A tryptophan carried on a loop is the most distinctive residue of this site, which belongs to a DUF6745 domain-containing protein from Cyanophyceae. The starting design was a 64-residue minibinder with three helices. All structures and all changes in binding described here were computational predictions, and none was checked by measurement.

Target sequence: MFPFEKVCVVCDRPRKICLDSDNHLHAEAEPAIQFADGWHTGYYYHGVKIPEKYGKLHPQQWQPQWLLEEDNAELRRVLIQGIGYDRICEELQAQELDSWQEYTLLCIDADVDVEPIHLLKMTCPSTGRIHTLRVPPDIKSARIAIQWVNWDIDPEDFAVQT

Starting binder sequence: DKRWEFILYSHYILEQLVDEYQRKNGKRPKGILWKEANFLVMFLVENGISEKEVKRIVRELLGI

The two are predicted to dock like this:
């Protein structure tokens, strides 16, 4: 194959290359590789090429409802990663499976990922801040979920509170 | 607060690795492997290992 002479001209030194901390192509709301003449190679999220409809927006602008509409499993994974479980849990109205003290175990319809999404919601008793962590789907109890995320230590046996 | 910050940070790292595993394998890790990865992430974080090094080491465990 002779060199793409138009490609060689278009492949002049890039003006901007965006990478994540693991050196994968990654940019938010802009193309990951941009040339001085405005040419670009599309949108990337942590090494995954994504369509312009997602890539031209910041992940904060991505809508959890899009998970219900996206048929491509890799793109659903990207949406989950960019939106984050806090927003997904709240906006898709995750179903409560169990609660114990400040811990709530929630489930989201299996149709949005390769396995059911089980989430441990933790509410800080002093500040009211909520954090949501994904746990394995075989966990059916909030108490077991907090043990799992904490070295299998039962919360009543926590050695360190600092 | 410190225990929650530790749990949150460790889980943030772990979920990125599990996402990477899923991308390469089409499925999330089995319970035992997931638990071992979780334990290793938490151990390395508690011992002050940088996020980049934690990921490098745990990727070997996960085969990614």
């Amino acid at each position: 194959m002779f060199p793409f002479e138009k490609v060689c001209v278009v492949c002049d030194r890039p003006r901007k290359i965006c990478l994540d901390s693991d050196n994968h192509l990654h940019a938010e709301a802009e193309p990951a590789i941009q040339f001085a003449d405005g040419w670009h190679t599309g949108y990337y999220y942590h090494g995954v090429k994504i369509p312009e409809k997602y890539g031209k927006l910041h992940p904060q602008q991505w809508q959890p409802q899009w998970l219900l509409e996206e048929d491509n499993a890799e793109l659903r994974r990207v949406l989950i990663q960019g939106i984050g479980y806090d927003r997904i849990c709240e906006e898709l109205q995750a179903q409560e499976l169990d609660s114990w003290q400040e811990y709530t175990l929630l489930c989201i319809d299996a149709d949005v990922d390769v396995e059911p999404i089980h989430l441990l919601k933790m509410t800080c008793p002093s500040t009211g801040r909520i954090h949501t962590l994904r746990v394995p789907p075989d966990i059916k109890s909030a108490r077991i979920a907090i043990q799992w995320v904490n070295w299998d230590i039962d919360p009543e046996d926590f050695a360190v509170q600092t | 607060d410190k225990r929650w910050e530790f749990i949150l940070y460790s889980h943030y790292i772990l979920e990125q690795l599990v996402d990477e595993y899923q991308r390469k394998n089409g499925k999330r890790p089995k319970g035992i492997l997931w638990k071992e990865a979780n334990f290793l992430v938490m151990f390395l974080v508690e011992n002050g290992i940088s996020e980049k090094e934690v990921k490098r080491i745990v990727r070997e465990l996960l085969g990614i």

In the starting model, the binder's first helix ran along target residues Met122, His131, Leu133 and Tyr85, while its second helix faced target Trp148 and the loop tryptophan, Trp151. Each candidate was built from the best design so far, termed the parent sequence, and compared with it. All edits refer to the binder.

## Candidate 1: R28K and F43W

Under the R28K and F43W edits, interaction with the target was predicted to be strongly disfavoured. In the parent sequence, Arg28, on the loop after the first helix, lay against target Val114, Glu115 and Arg134 and formed a salt bridge with Glu115. Binder Phe43, in the second helix, rested on target Trp151. Lysine kept the charge but lacked arginine's flat guanidinium group, and tryptophan added bulk. The candidate could not be placed reliably on the target, and the two effects could not be separated.

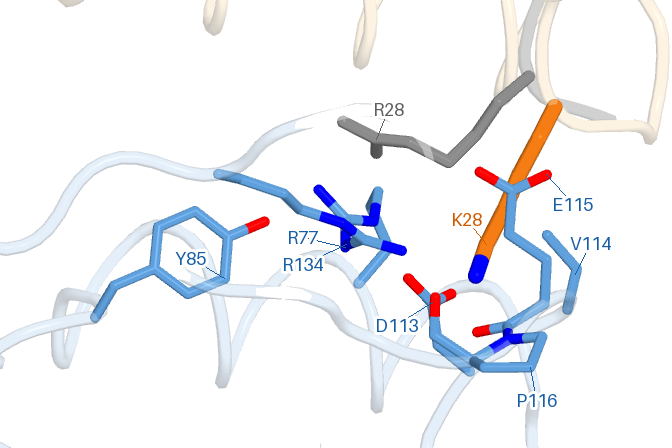
R28K overlaid on the parent pose near target Val114, Glu115 and Arg134, with the old side chain in gray, the new one in orange and target residues in blue. The close-ups each come from a single predicted structure, whose polar contacts are dashed; the description keeps to bonds found in a majority of the models.

## Candidate 2: W4Y, D19N and E46D

With W4Y, D19N and E46D, the binder appeared in the prediction to bind much less tightly. Trp4, early in the first helix, had covered target Met122, Thr123, Cys124 and His131. The smaller tyrosine kept Met122 and Cys124 and reached Pro125, but left Thr123 and His131. Binder Asn19 remained marginal, Asp46 settled against target Trp151, and binder Arg28 lost its salt bridge to target Glu115. Poorer coverage at position 4 was a plausible cause, although it was not isolated.

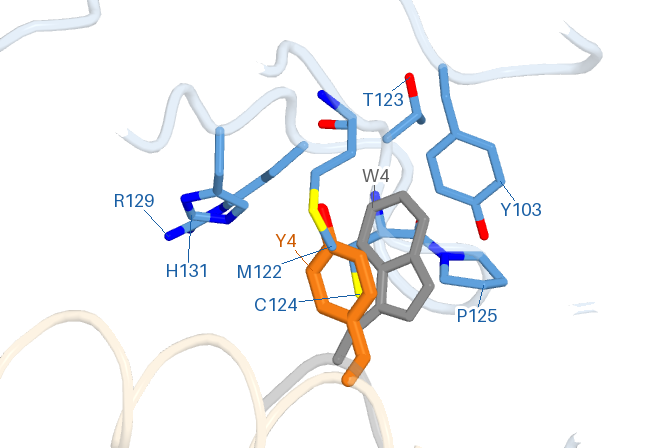
W4Y beside target Met122, Thr123, Cys124, Pro125 and His131.

## Candidate 3: N38F and E46S

N38F and E46S probably left the modelled binder holding the target about as tightly as before. Asn38, in the second helix, had leaned on target Trp148 and hydrogen-bonded to its backbone. Phenylalanine gave up that bond but contacted both Trp148 and Val149, so added nonpolar contact may have offset the polar loss. Binder Ser46, like the glutamate it replaced, only grazed target Trp151. The parent sequence was retained.

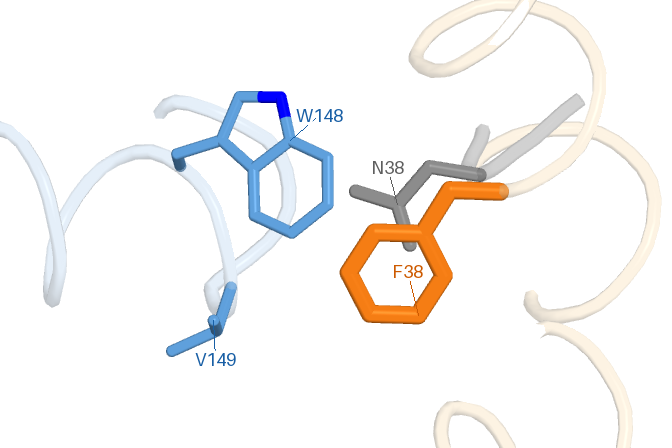
N38F beside target Trp148 and Val149.

## Candidate 4: H11F, W34Y and M42K

Once H11F, W34Y and M42K were introduced, the design became a far weaker binder by prediction. His11, midway along the first helix, had contacted target Leu133 and Arg134 and hydrogen-bonded to the Arg134 backbone. In the second helix, Trp34 had lain against target Val135, Pro136 and Trp148, and Met42 against Val149, Asn150 and Trp151. The edits removed a hydrogen-bonding ring, shrank an aromatic side chain and placed a charge on a largely nonpolar surface. Any of these could explain why no dependable complex emerged.

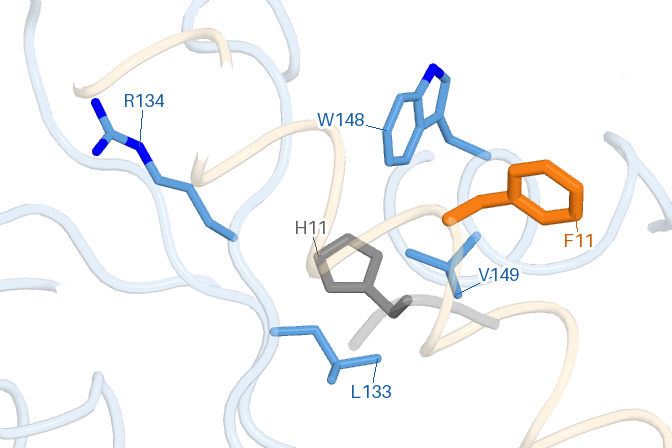
H11F overlaid on the parent pose near target Leu133, Arg134, Trp148 and Val149.

## Candidate 5: H11Y and K27I

The next edits were H11Y and K27I. Relative to the parent sequence, predicted affinity was sharply lowered. The binding mode was too uncertain for new contacts to be assigned. Binder Lys27, on the loop, had only brushed target Val114, which made the loss of His11 the likelier cause. Like phenylalanine, tyrosine was larger than histidine and lacked the ring nitrogens suited to bonding with the nearby target backbone.

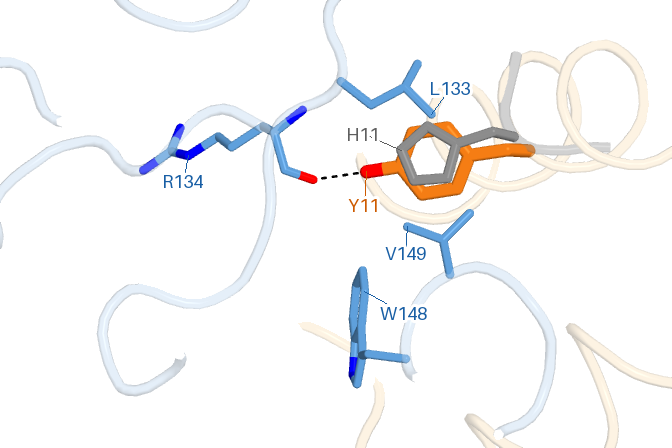
H11Y near target Leu133, Arg134, Trp148 and Val149.

## Candidate 6: L8Y and E15W

Under L8Y and E15W, the computed interaction was heavily disfavoured. Both positions lay on the binding face of the first helix, where Leu8 had met target His131 and Leu133, and Glu15 had touched and hydrogen-bonded to target Tyr85. The larger aromatic replacements yielded no well-defined complex. Crowding was a possible explanation, but this candidate did not show at which position.

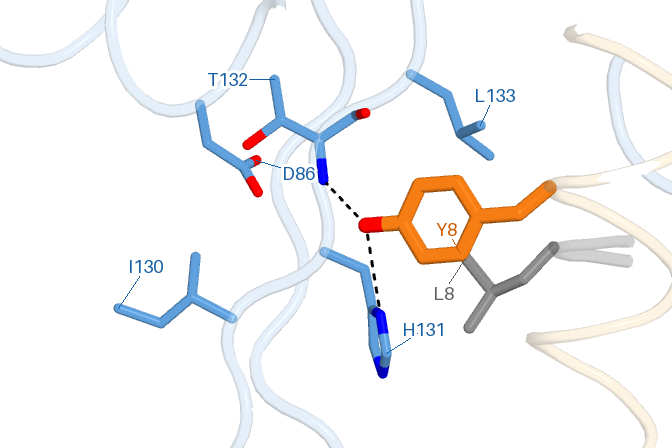
L8Y near target His131, Thr132 and Leu133.

## Candidate 7: W4K, W34Y and E46Y

With W4K, W34Y and E46Y, the modelled binder appeared to bind far less tightly. No trustworthy placement was obtained. Lysine removed the indole spread over target Met122, Cys124 and His131, while tyrosine offered a smaller ring to target Pro136 and Trp148. The loss of both binder tryptophans may have masked any effect at position 46, which had been peripheral.

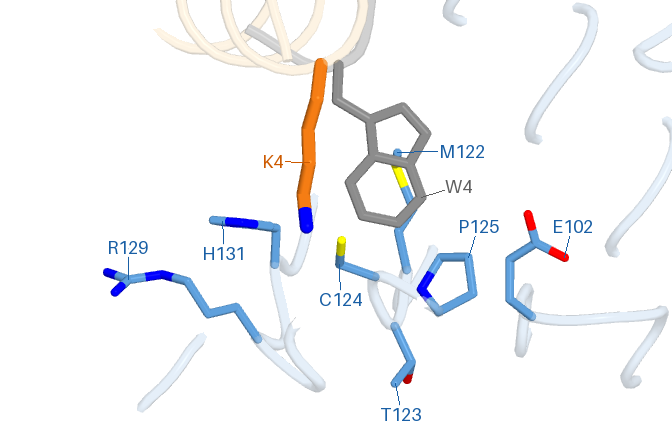
W4K overlaid on the parent pose near target Met122, Thr123, Cys124 and His131.

## Candidate 8: N38R

N38R probably left the binder holding the target more tightly, according to the prediction. Arginine preserved the contact and backbone hydrogen bond that Asn38 had made with target Trp148, extended onto Val149, and added a salt bridge to Asp152. It thus combined the polar role of asparagine with the reach seen for phenylalanine, and supplied a complementary charge. The gain came even though binder Glu15 drew away from target Tyr85 and binder Trp34 from target Val135. This candidate became the parent sequence.

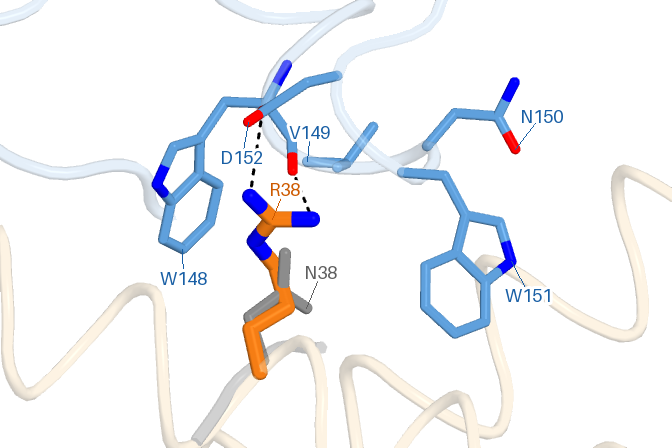
N38R beside target Trp148, Val149 and Asp152.

## Candidate 9: D19N

Once D19N was introduced, the design was predicted to be neither a tighter nor a weaker binder. Aspartate and asparagine at this first-helix position both merely skimmed target Arg77 and Gln81, so the charge presumably mattered little. Binder His11 moved its hydrogen bond from the backbone of target Arg134 to that of Val149, and binder Glu15 regained its bond to target Tyr85, without net benefit. The edit was not kept.

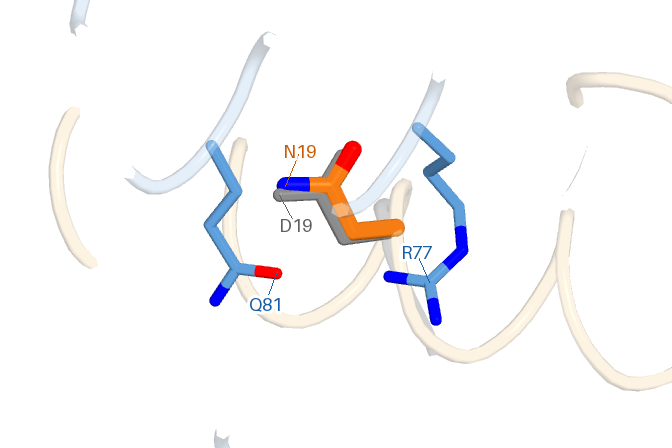
D19N beside target Arg77 and Gln81.

## Candidate 10: R28K

R28K was next made on its own. Relative to the parent sequence, computed affinity was greatly lowered. Lysine retained the salt bridge to target Glu115 but no longer lay against Val114 or Arg134, and binder Gln22 lost its hydrogen bond to target Asp113. Positive charge alone was therefore insufficient. The flat guanidinium group probably provided useful packing, even beside the like-charged target Arg134. This edit may also have accounted for much of the loss in candidate 1.

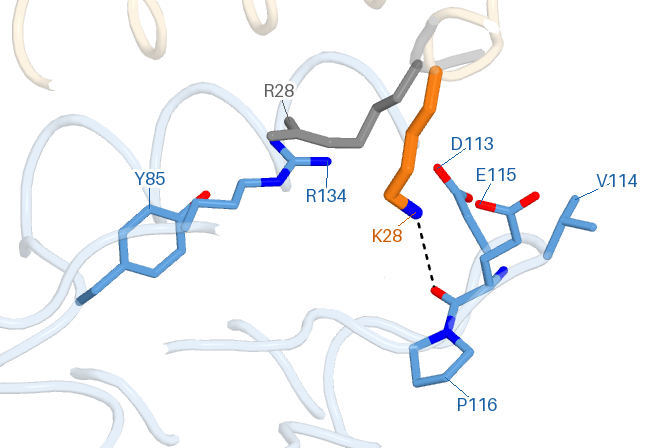
R28K beside target Asp113, Val114, Glu115 and Arg134.

## Candidate 11: E46Y and I49K

Under E46Y and I49K, interaction with the target was predicted to be favoured. Where Glu46 had scarcely reached target Trp151, the tyrosine ring lay against it, extending the aromatic contact of the second helix. Binder position 49, in the following loop, had no persistent target contact with either side chain. Tyr46 was thus the likelier contributor, although the edits were not separated. Binder Lys35 lost its salt bridge to target Asp152, and binder His11 again bonded to the target Val149 backbone. Both edits were carried forward.

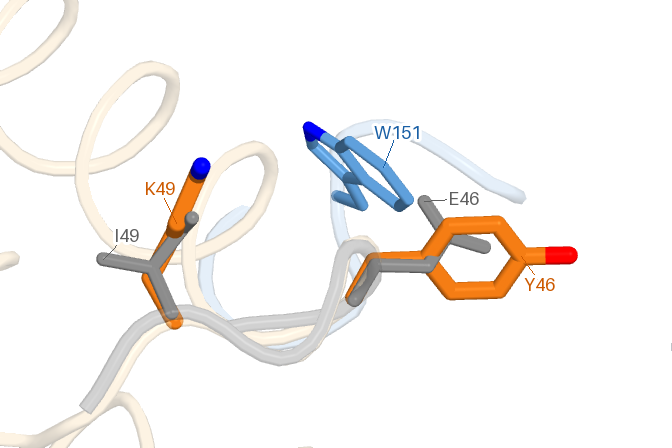
The E46Y and I49K candidate near target Trp151.

## Candidate 12: E15P

With E15P, the binder appeared to bind much less tightly in the computation. Glu15 had contacted target Tyr85 and Arg134, and the variant had no reliable bound position. Candidate 8 had improved without the Tyr85 hydrogen bond, so losing that bond was an unlikely sole cause. Proline, which lacks a backbone NH, more probably distorted the first helix.

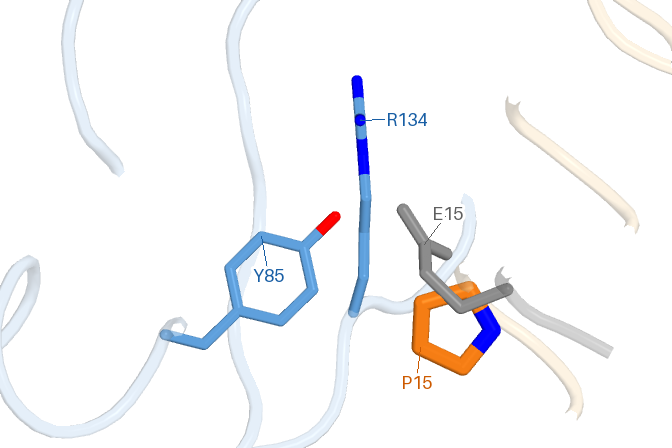
E15P near target Tyr85 and Arg134.

## Candidate 13: L8Y, R23I and Y46F

L8Y, R23I and Y46F probably left predicted binding about as tight as before. Binder Tyr8 kept target His131 and exchanged Leu133 for Met122, while neighbouring Trp4 shifted toward target Tyr103 and Ile146. At the end of the first helix, Ile23 still touched target Arg77 but lacked arginine's salt bridge to Glu74 and hydrogen bond to the Gly47 backbone. Binder Phe46 stayed on target Trp151, suggesting that the hydroxyl was dispensable. Compensation among the edits remained possible, but the tolerance of Tyr8 pointed to E15W as the greater problem in candidate 6. None was adopted.

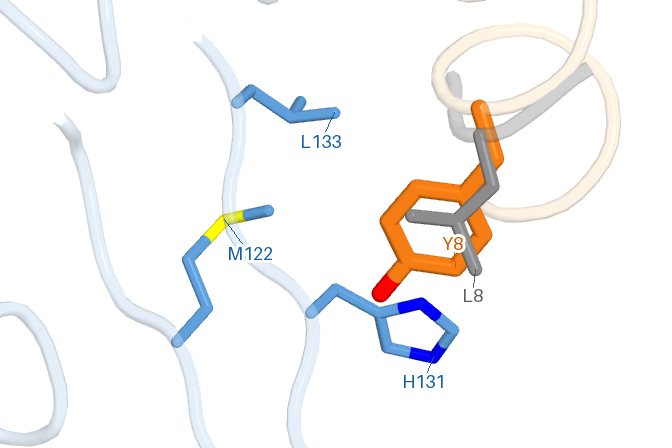
L8Y beside target Met122, His131 and Leu133.

## Candidate 14: D19N, G31S and F39D

Once D19N, G31S and F39D were introduced, the design became a tighter binder by prediction. Ser31, at the start of the second helix, hydrogen-bonded to target Asp138, where glycine had made no lasting contact. Binder Asp39 replaced the phenylalanine's packing on target Trp151 with a hydrogen bond, despite the like charge of target Asp152 nearby, and binder Lys35 recovered its salt bridge to Asp152. Asn19 stayed marginal and had been neutral alone, so the gain probably arose at position 31, position 39 or both. All three edits entered the parent sequence.

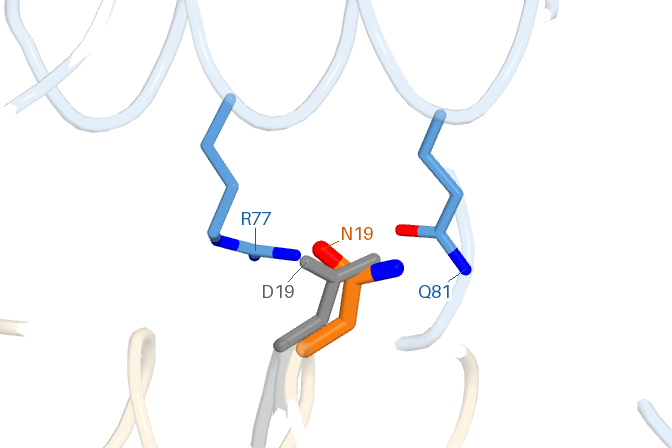
D19N beside target Arg77 and Gln81.

## Candidate 15: K35A

The following edit was K35A. Relative to the parent sequence, expected affinity was neither raised nor lowered. Alanine at this second-helix position only grazed target Trp148 and could not form lysine's salt bridge to Asp152. The hydrogen bond from binder Asp39 to target Trp151 also disappeared. The bridge may have been redundant because binder Arg38 already paired with Asp152. Lys35 was retained.

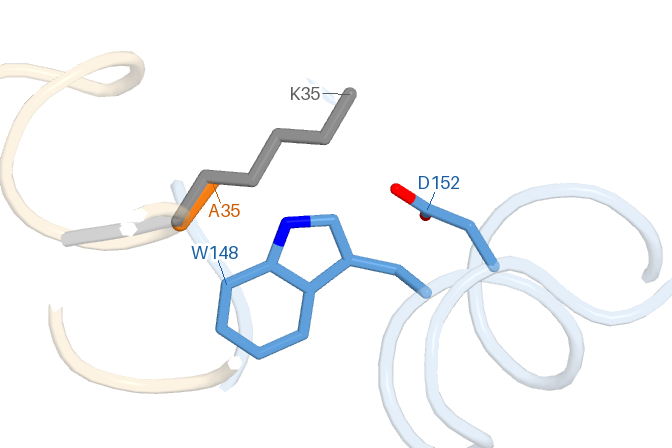
K35A near target Trp148 and Asp152.

## Candidate 16: R23K and R28I

Under R23K and R28I, the modelled interaction was disfavoured. Binder Lys23 touched target Val48 but lost arginine's links to Gly47, Glu74 and Arg77. Binder Ile28 contacted target Glu115 and Pro137, giving up the salt bridge and the packing on Val114 and Arg134. Given candidates 10 and 13, position 28 was the more probable cause. The contacts did not explain why the decline was milder than with R28K.

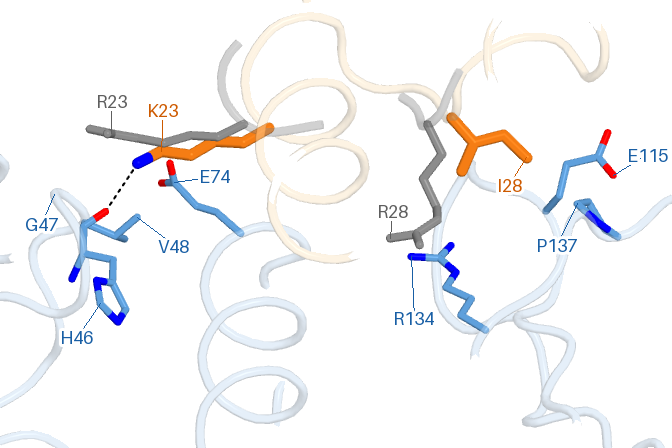
R23K and R28I among target Gly47, Val48, Glu74, Glu115, Arg134 and Pro137.

## Candidate 17: K2R, H11S and E15N

With K2R, H11S and E15N, the binder was predicted to bind far less tightly. Binder position 2 made no sustained contact before or after. Ser11 kept target Leu133 but lost histidine's contacts with Trp148 and Val149, including the backbone hydrogen bond, and binder Asn15 hardly reached target Tyr85. The shorter side chains probably left the middle of the first helix poorly supported. Together with the aromatic replacements, this suggested that position 11 required both histidine's size and its polarity.

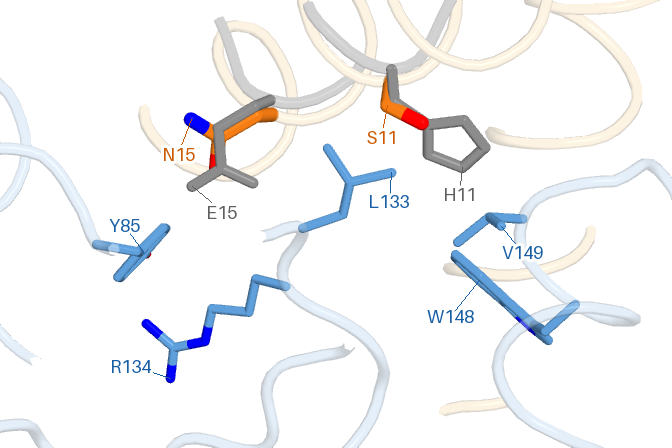
H11S and E15N among target Tyr85, Leu133, Arg134, Trp148 and Val149.

## Candidate 18: D39I

D39I probably left the binder holding the target less tightly, as modelled. Isoleucine made only glancing contact with target Trp151, offering neither aspartate's hydrogen bond nor the earlier phenylalanine's packing. Binder His11 also withdrew from target Trp148 and Val149 and bonded again to the Arg134 backbone. Because the Asp39 hydrogen bond had vanished without penalty in candidate 15, its loss did not fully explain the result. The edit was not kept.

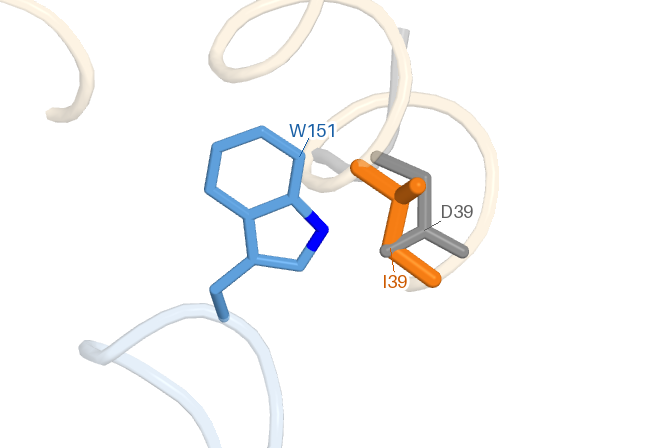
D39I beside target Trp151.

## The final design and the preferences of the site

Candidate 14 was the best design overall, carrying D19N, G31S, N38R, F39D, E46Y and I49K. It was predicted to bind far better than the starting design, with a confidently modelled interface.

Final binder sequence: DKRWEFILYSHYILEQLVNEYQRKNGKRPKSILWKEARDLVMFLVYNGKSEKEVKRIVRELLGI

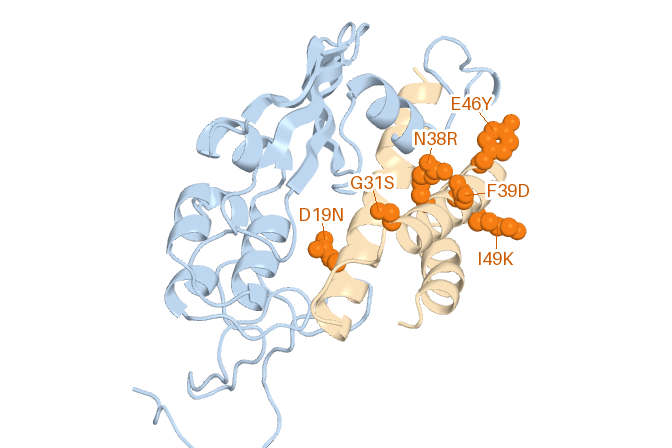
The whole final complex, with the target in pale blue, the binder in pale orange and side chains that differ from the start as orange spheres.

Along the first helix and its loop, the predictions favoured keeping the original anchors: Trp4 over target Met122 and His131, His11 between target Leu133 and Val149, Glu15 near target Tyr85, and Arg28 across target Val114, Glu115 and Arg134. Only position 28 was shown to be sensitive by a conservative single edit; support for Trp4 and His11, and for Trp34 on target Pro136 and Trp148, came from combined edits.

Along the second helix, they favoured Arg38, which joined backbone hydrogen bonding and packing at target Trp148 with a salt bridge to Asp152. Around target Trp151, they appeared to favour an aromatic ring at binder position 46 and aspartate over isoleucine at 39, with Ser31 reaching target Asp138 as a further possible benefit. Binder positions 19 and 35, and probably 8 and 23, allowed some variation. The predictions argued against proline within the first helix, replacing His11 or the contacting tryptophans, and treating lysine as equivalent to an arginine that packs as well as pairs.